# Editing a minibinder against a Lamiales serine hydrolase domain

The target is a serine hydrolase domain-containing protein from the plant order Lamiales, possibly just one domain of it.

Target sequence: MENEIRRKPRILCLHSFRTSGRILQKMISRWPENVSGELDLVFAGAPFPAEGKSDVEGIYDPPYFEWFQSDKEFKEFYNFEECLNYLEDFMLKHGPFDGVLARFKLNNSGRRF

Starting binder, 79 residues: MRRRRFFIIIENGDKVIEFKLLLGSLDDAKNEEERNKLYLKYFKEVLLYINYGEKEIIPSEYSNLSLEEVAKIILAERS

This is the structural model for those sequences.
């Protein structure tokens, strides 16, 4: 147990809406080596194909994925429990993890995906 | 039992906009499966945030940290 604590921190990486694990991996490859080289990064792809347009179309190659869906008013979420089950299974198969890193999507006037 | 930490990092490519350490709840886990279930109850907020950009869902405890500063915090294990 103590020897495992001294390994590189293993971080689960979750990509933004209608992008992909491959795209996030490409984005993070631009990080300084003194940051990315100290972490054990594992990229999960979301379980559902994107059901609409992606903000990164024309910048990063498809396919694009989404974690779950919602209605327009964000009152109902669809496939959310399925998403949680997917991540639980992923963490068991590829874990143990020391943390999660998630890409924030900047919509409309943002400068980042 | 109180040495295990779980890091939650929300970043936008340039800066970390949210950083949390989850402690305490790890003491109740008997194995990796139970520990993952404890982590997953915090994932709901993270998934809503990355899927829809809902700022009101994620309280900010740390902001404007560089990725390097966060990496140093993560690498500062018990040492």
């Amino acid at each position: 147990m103590e020897n495992e604590i001294r390994r590189k921190p293993r971080i689960l990486c979750l990509h933004s809406f209608r992008t992909s694990g491959r795209i996030l991996q490409k984005m993070i490859s631009r990080w300084p080596e003194n940051v990315s080289g100290e972490l054990d990064l594992v990229f999960a792809g979301a379980p559902f194909p994107a059901e609409g347009k992606s903000d990164v179309e024309g910048i990063y190659d498809p396919p694009y994925f989404e974690w779950f869906q919602s209605d327009k008013e964000f009152k109902e979420f669809y496939n959310f429990e399925e998403c949680l089950n997917y991540l639980e299974d992923f963490m068991l198969k590829h874990g143990p993890f020391d943390g999660v890193l998630a890409r924030f999507k900047l919509n409309n006037s943002g400068r980042r995906f | 039992m109180r040495r295990r930490r779980f890091f939650i990092i929300i970043e936008n490519g340039d800066k970390v906009i949210e950083f949390k350490l989850l402690l305490g709840s790890l003491d109740d886990a008997k194995n990796e499966e139970e520990r993952n279930k404890l982590y997953l109850k915090y994932f709901k907020e993270v998934l809503l945030y990355i899927n829809y950009g809902e700022k009101e869902i994620i309280p900010s405890e740390y902001s404007n940290l560089s990725l390097e500063e966060v990496a140093k915090i993560i690498l500062a294990e018990r040492s």

The site comprises a target strand, G99 to F104, and the helices and loops around it. The binder's first strand pairs with that strand, its first helix lies against target M91 and an aromatic patch around F68, and its second helix reaches target W31 and V35.

All structures and binding outcomes here are computational estimates, and none has been measured. Each candidate is made from, and compared with, the template, meaning the best design so far.

## 1. I9L

Binder I9 pairs its backbone with target V100 and A102 and rests against L101. The predicted outcome of I9L for engagement of the target is essentially no change, so the template stays.

Leucine keeps all these contacts. Backbone pairing probably cares little which of two similar hydrophobic side chains is attached.

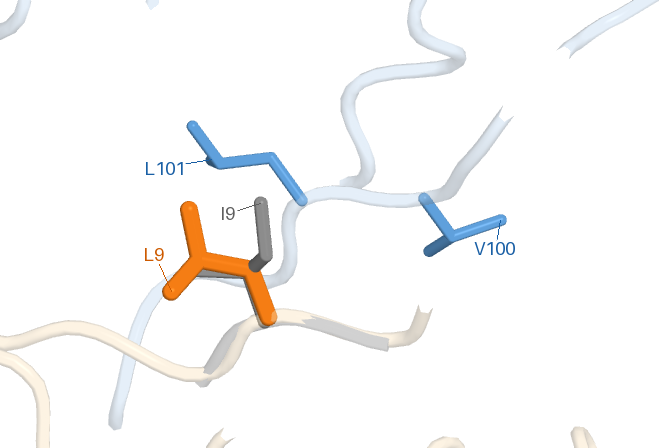
I9L beside target V100 and L101, with the old side chain gray, the new one orange and target residues blue. The close-ups each come from a single predicted structure, whose polar contacts are dashed; the description keeps to bonds found in a majority of the models.

## 2. R3F+E11R+L47M+Y49H

Binder R3 has no steady partner, while E11 forms a salt bridge with target R103. In the first helix, L47 touches target W67, C83 and L87, and Y49 touches target F104. With these edits, the binder is predicted to hold the target more loosely, and they are dropped.

No reliable pose emerges. Arginine at position 11 may repel target R103, but the other edits could share the blame.

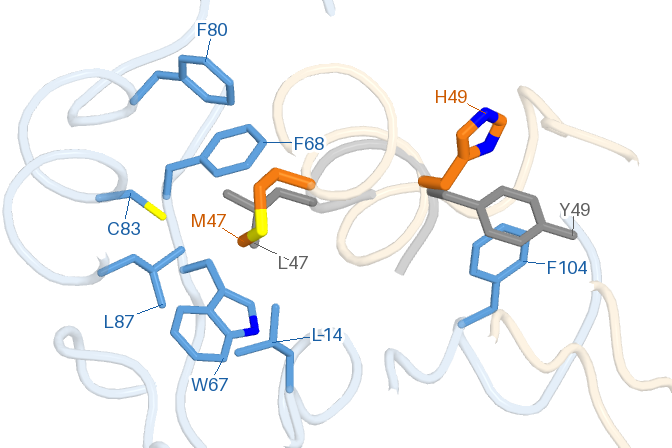
L47M+Y49H near target W67, C83, L87 and F104.

## 3. F6Y+I17V+E33F+G53S

Binder F6 lies on target D98, G99 and V100. I17 touches target F104, G53 grazes it, and E33 meets target L92 near the like-charged E88. Per the model, the combination probably impairs recognition of the target, and the template stands.

The candidate cannot be placed with confidence, leaving the cause unclear. Any relief of repulsion at position 33 is apparently outweighed.

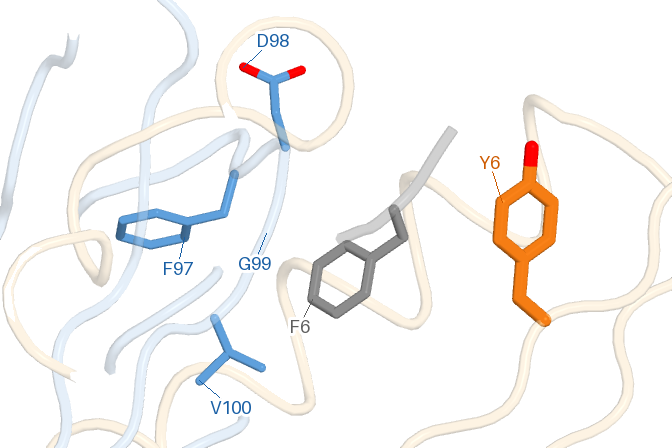
F6Y laid onto the template's pose, beside target F97, D98, G99 and V100.

## 4. E11N+L47Y

Besides bridging to target R103, binder E11 touches target W31 and L101. Binder L47 sits against target W67, C83 and L87. The E11N+L47Y variant roughly keeps its predicted affinity and is not adopted.

The pose shifts. N11 loses the salt bridge but retains backbone pairing with target A102 and F104, while Y47 meets target F68 and F104. Binder Y39 gains hydrogen bonds to the target backbone at D98 and G99, which may offset the losses.

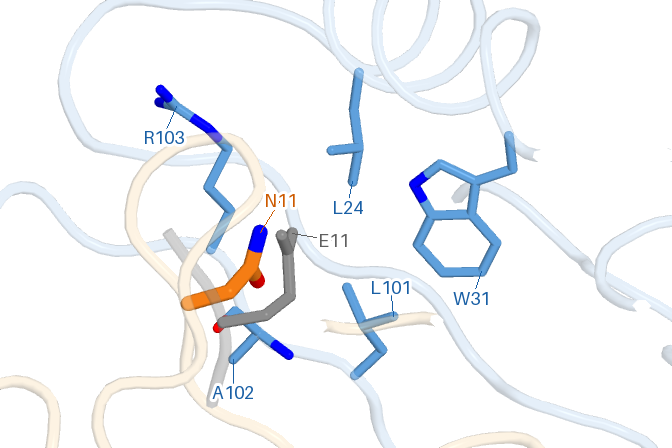
E11N among target W31, L101, A102 and R103.

## 5. F6M+L67F

Binder F6 covers target D98 to V100 from a loop, and L67, in the second helix, leans on target W31. The computed verdict on F6M+L67F is neutral for binding, and the template is unchanged.

Both replacements remain hydrophobic, which may explain the tolerance, though the pose is too uncertain to assign contacts.

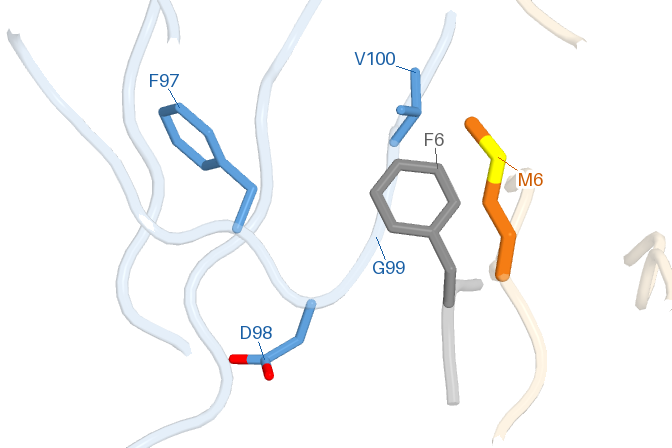
F6M beside target F97, D98, G99 and V100.

## 6. E54D

Binder E54, in a loop, only brushes target F74. The modelled effect of E54D on engagement of the target is negligible, and the edit is left behind.

The shorter aspartate has no steady target contact. This position probably contributes little with either acid.

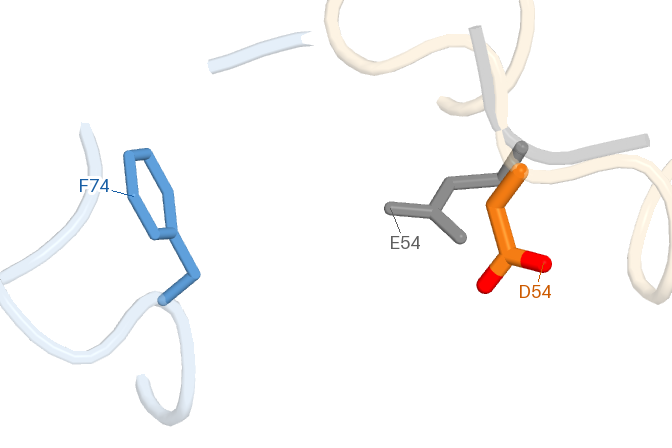
E54D near target F74.

## 7. F7L+N12R+E32D+Y52L

Binder F7 pairs its backbone with target D98 and V100, N12 grazes target R103 and F104, and E32 touches target P96. Y52 nestles among target F68, F74 and F77 and hydrogen-bonds to S70. This candidate is expected to bind more loosely than the template and is discarded.

Its pose is unresolved. Leucine lacks the ring and hydroxyl of Y52, and R12 brings positive charge near target R103. Either could hurt, but neither is tested alone.

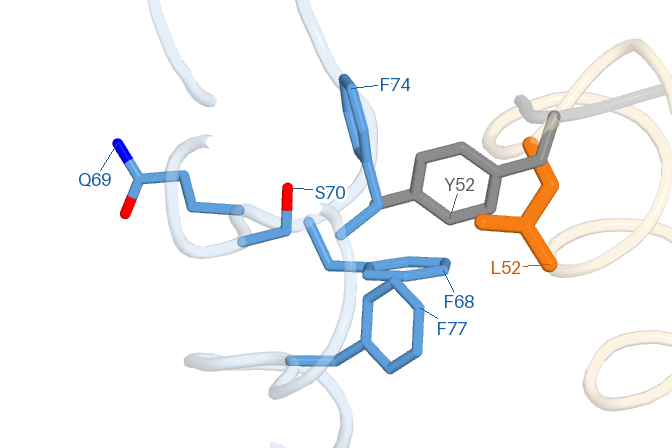
Y52L among target F68, S70, F74 and F77.

## 8. R3H+F6H+E11W+I74W

Binder R3 makes no lasting contact, F6 lies along target D98 to V100, E11 bridges to target R103, and I74 touches target P9. Per the model, these edits probably leave recognition of the target intact, and the template stays.

W11 keeps the strand pairing and additionally reaches target L24 and I28, while W74 adds target I11 and L39. H6 hardly meets the target, and the salt bridge is gone, so gains and losses may cancel.

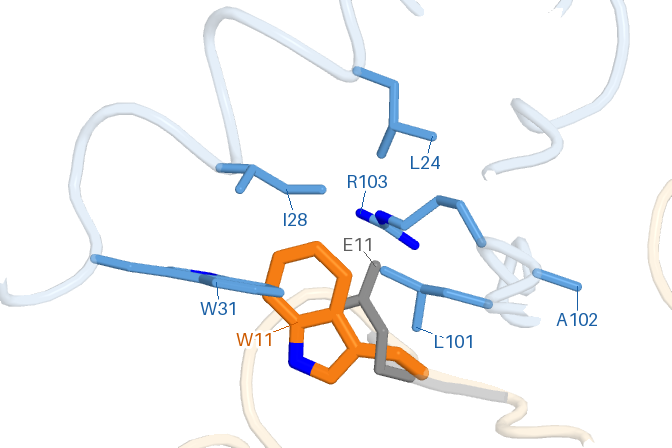
E11W among target L24, I28, W31, L101 and R103.

## 9. E68V

Binder E68, in the second helix, hydrogen-bonds to target N34 and touches V35. The E68V variant keeps about the same computed affinity and is not carried forward.

Valine still touches target V35 but cannot form the hydrogen bond. That bond is probably worth little, as is common where water competes for polar groups.

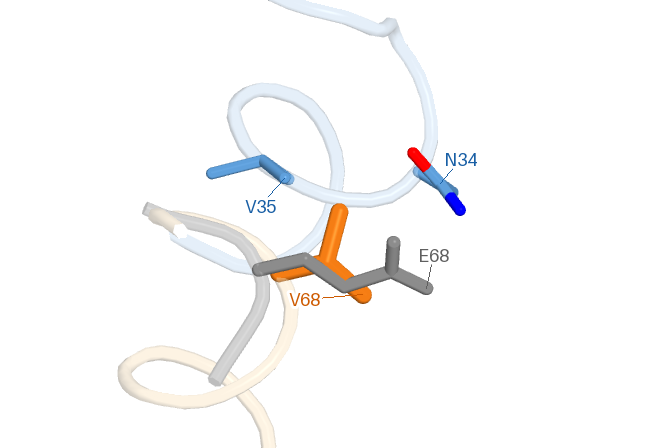
E68V beside target N34 and V35.

## 10. E11A+N12I+F43W+I74Y

Binder E11 bridges to target R103, which N12 only skims. F43 sits against target L12, M91 and V100, and I74 against target P9. The predicted verdict on this set is destabilizing for binding, so it is dropped.

There is no dependable pose. Tryptophan may overcrowd the space F43 fills, and alanine offers little packing at position 11, but the individual effects cannot be separated.

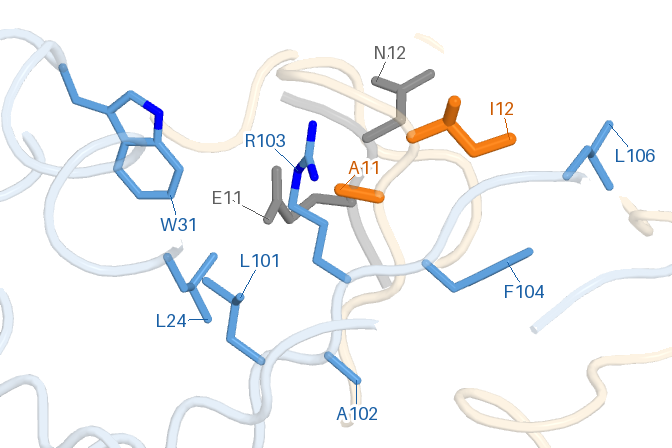
E11A+N12I near target L101, R103, F104 and L106.

## 11. L67E

Binder L67 rests against target W31. The predicted outcome of L67E for engagement of the target is a loss, and leucine stays.

The new contacts are uncertain, but a carboxylate probably pays a cost for shedding water beside the tryptophan ring. That fits the tolerance of phenylalanine here in candidate 5.

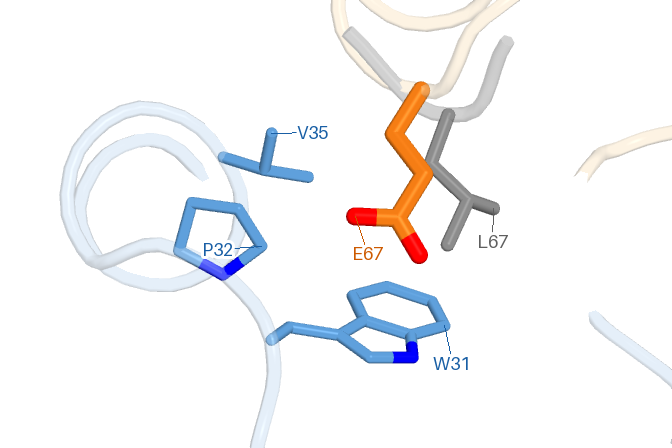
L67E laid onto the template's pose, beside target W31, P32 and V35.

## 12. N36M+I50Q+N51I+L67M

Binder N36 touches target M91, and L67 touches target W31. I50 contacts target L14, W67 and A102, while N51 meets target F17 and F68 and hydrogen-bonds to the F68 backbone. For this combination, modelled binding is looser, and the template stands.

No trustworthy pose results. Polar glutamine in the hydrophobic surroundings of I50 is one plausible cause among several.

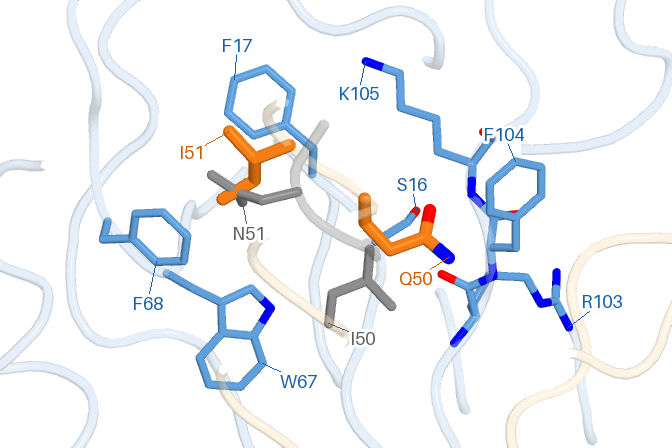
I50Q+N51I laid onto the template's pose, near target F17, W67, F68 and F104.

## 13. N51K

Binder N51, late in the first helix, lies against target F17 and F68 and bonds to the latter's backbone. Per the model, N51K probably impairs recognition of the target, and it is rejected.

The candidate has no settled pose. A long, charged lysine may fit poorly against these aromatic rings.

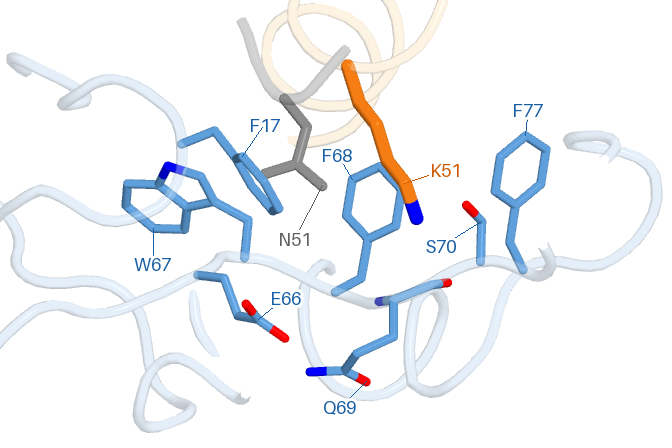
N51K laid onto the template's pose, near target F17, W67, F68 and F77.

## 14. Y39V+N51V

In the binder's first helix, Y39 leans on target M91, and N51 on target F17 and F68. The Y39V+N51V variant gains a great deal of predicted affinity and becomes the template.

V51 gives up the hydrogen bond and sits against target F68 and F77. V39 scarcely reaches target M91, while binder F6 gains target M91 and F97. A compact nonpolar residue may suit the aromatic patch, and removing tyrosine may let neighbors settle, but neither edit is isolated. The similar N51I in candidate 12 may have been too bulky or masked by its companions.

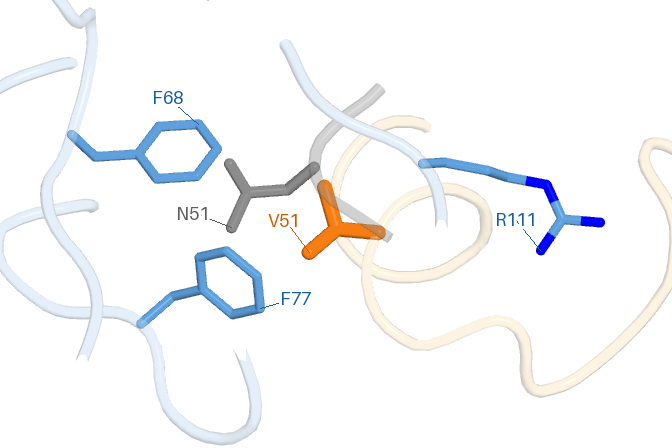
N51V near target F68, F77 and R111, with the old binder laid onto the new pose.

## 15. I8L+I10K+E11R+E33P

Along the binder's first strand, I8 touches target V100, I10 touches target F104, and E11 bridges to target R103. E33, in the first helix, meets target L92. The computed verdict is strongly destabilizing for binding, so candidate 14 remains the template.

The pose cannot be established. K10 and R11 may be repelled by target R103, in keeping with candidate 2, and proline may disturb the helix.

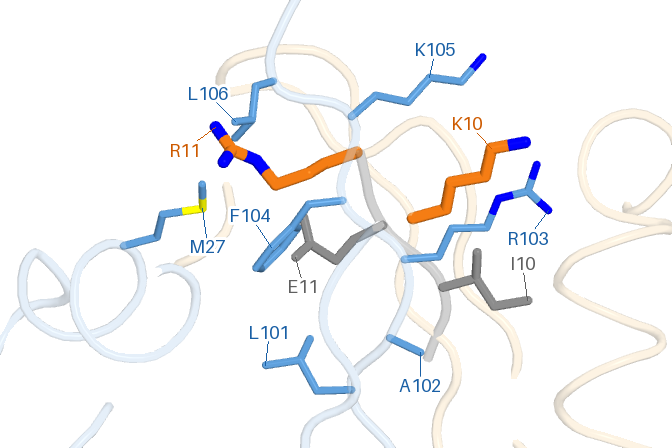
I10K+E11R near target L101, R103, F104 and K105.

## 16. V39L+L40V+L75I+S79R

Binder V39 grazes target M91, and L40 contacts target L87, E88 and M91. L75 touches target P9 and E38, while the terminal S79 has no steady partner. The predicted outcome of these edits for engagement of the target is an improvement, and all enter the template.

The pose shifts. L39 reaches target M91 and F97, V40 retains target E88 and M91, and I75 lies against target V35, E38 and L39. R79 makes no steady contact in this model, while binder N12 now meets target L106. Redistributing hydrophobic bulk probably seats the helices better, though no single edit can be credited.

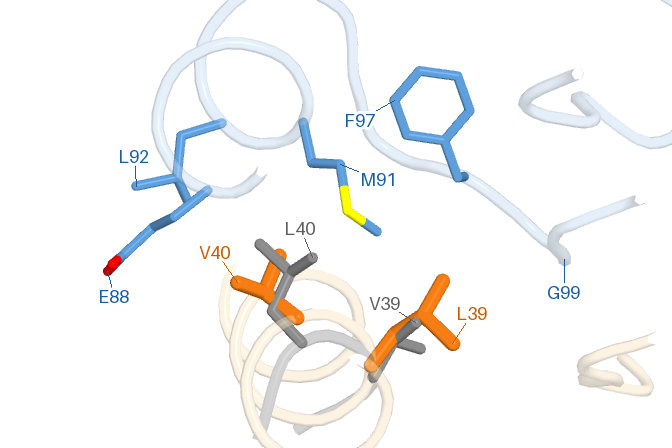
V39L+L40V near target E88, M91 and F97, with the old binder laid onto the new pose.

## 17. N12I

Binder N12, at the end of the first strand, touches target L106 and hydrogen-bonds to its backbone. With N12I, the binder is predicted to hold the target far more tightly, and the edit is kept.

I12 loses the hydrogen bond but stays against target L106, and binder I10 gains target A102. Isoleucine favors strands and is probably a better partner for leucine. The same edit was part of the loss in candidate 10, where its companions or the earlier pose may have hidden its value.

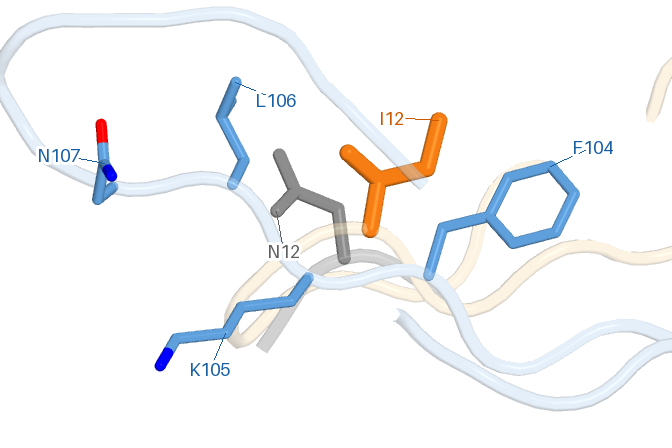
N12I beside target F104, K105, L106 and N107.

## The final design

Candidate 17 is the best overall, with a confidently modelled interface and far better predicted binding than the start. Relative to that start, it carries N12I+Y39L+L40V+N51V+L75I+S79R.

Final sequence: MRRRRFFIIIEIGDKVIEFKLLLGSLDDAKNEEERNKLLVKYFKEVLLYIVYGEKEIIPSEYSNLSLEEVAKIIIAERR

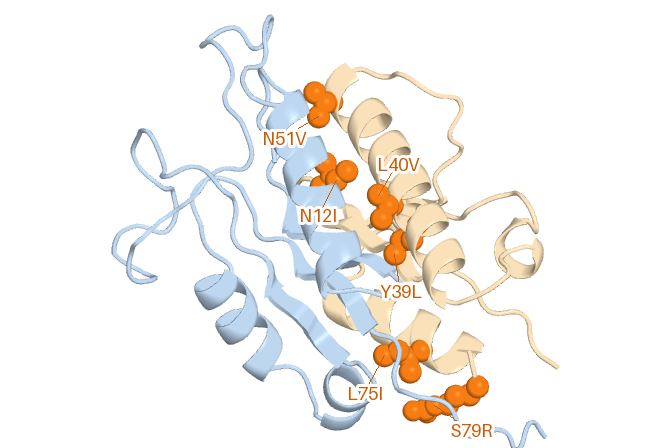
The whole final complex, with the target pale blue, the binder pale orange and side chains that differ from the start as orange spheres.

## What this target wants from a binder

The predictions favor a binder whose backbone, at positions 7, 9, 11 and 13, pairs along target D98 to F104. Isoleucine at binder position 12, against target L106, is the only gain traced to a single edit.

They also favor nonpolar helix faces. Binder L39, V40 and F43 gather around target M91, while L47, a compact V51 and Y52 cover the aromatic patch of target F68, F77 and F80. Binder L67 meets target W31, and I75 meets target V35 and L39. In the final model, binder E11, R35, K44 and R79 form salt bridges with target R103, D98, E88 and E38 respectively, though their individual worth is untested.

The predictions argue against lysine at binder position 51 and glutamate at 67. Less certainly, since those edits come in groups, they disfavor positive charge at binder positions 10 to 12, near target R103. Side-chain hydrogen bonds at binder positions 12, 51 and 68 appear expendable, and well-fitted hydrophobic side chains seem to count for more than added bulk.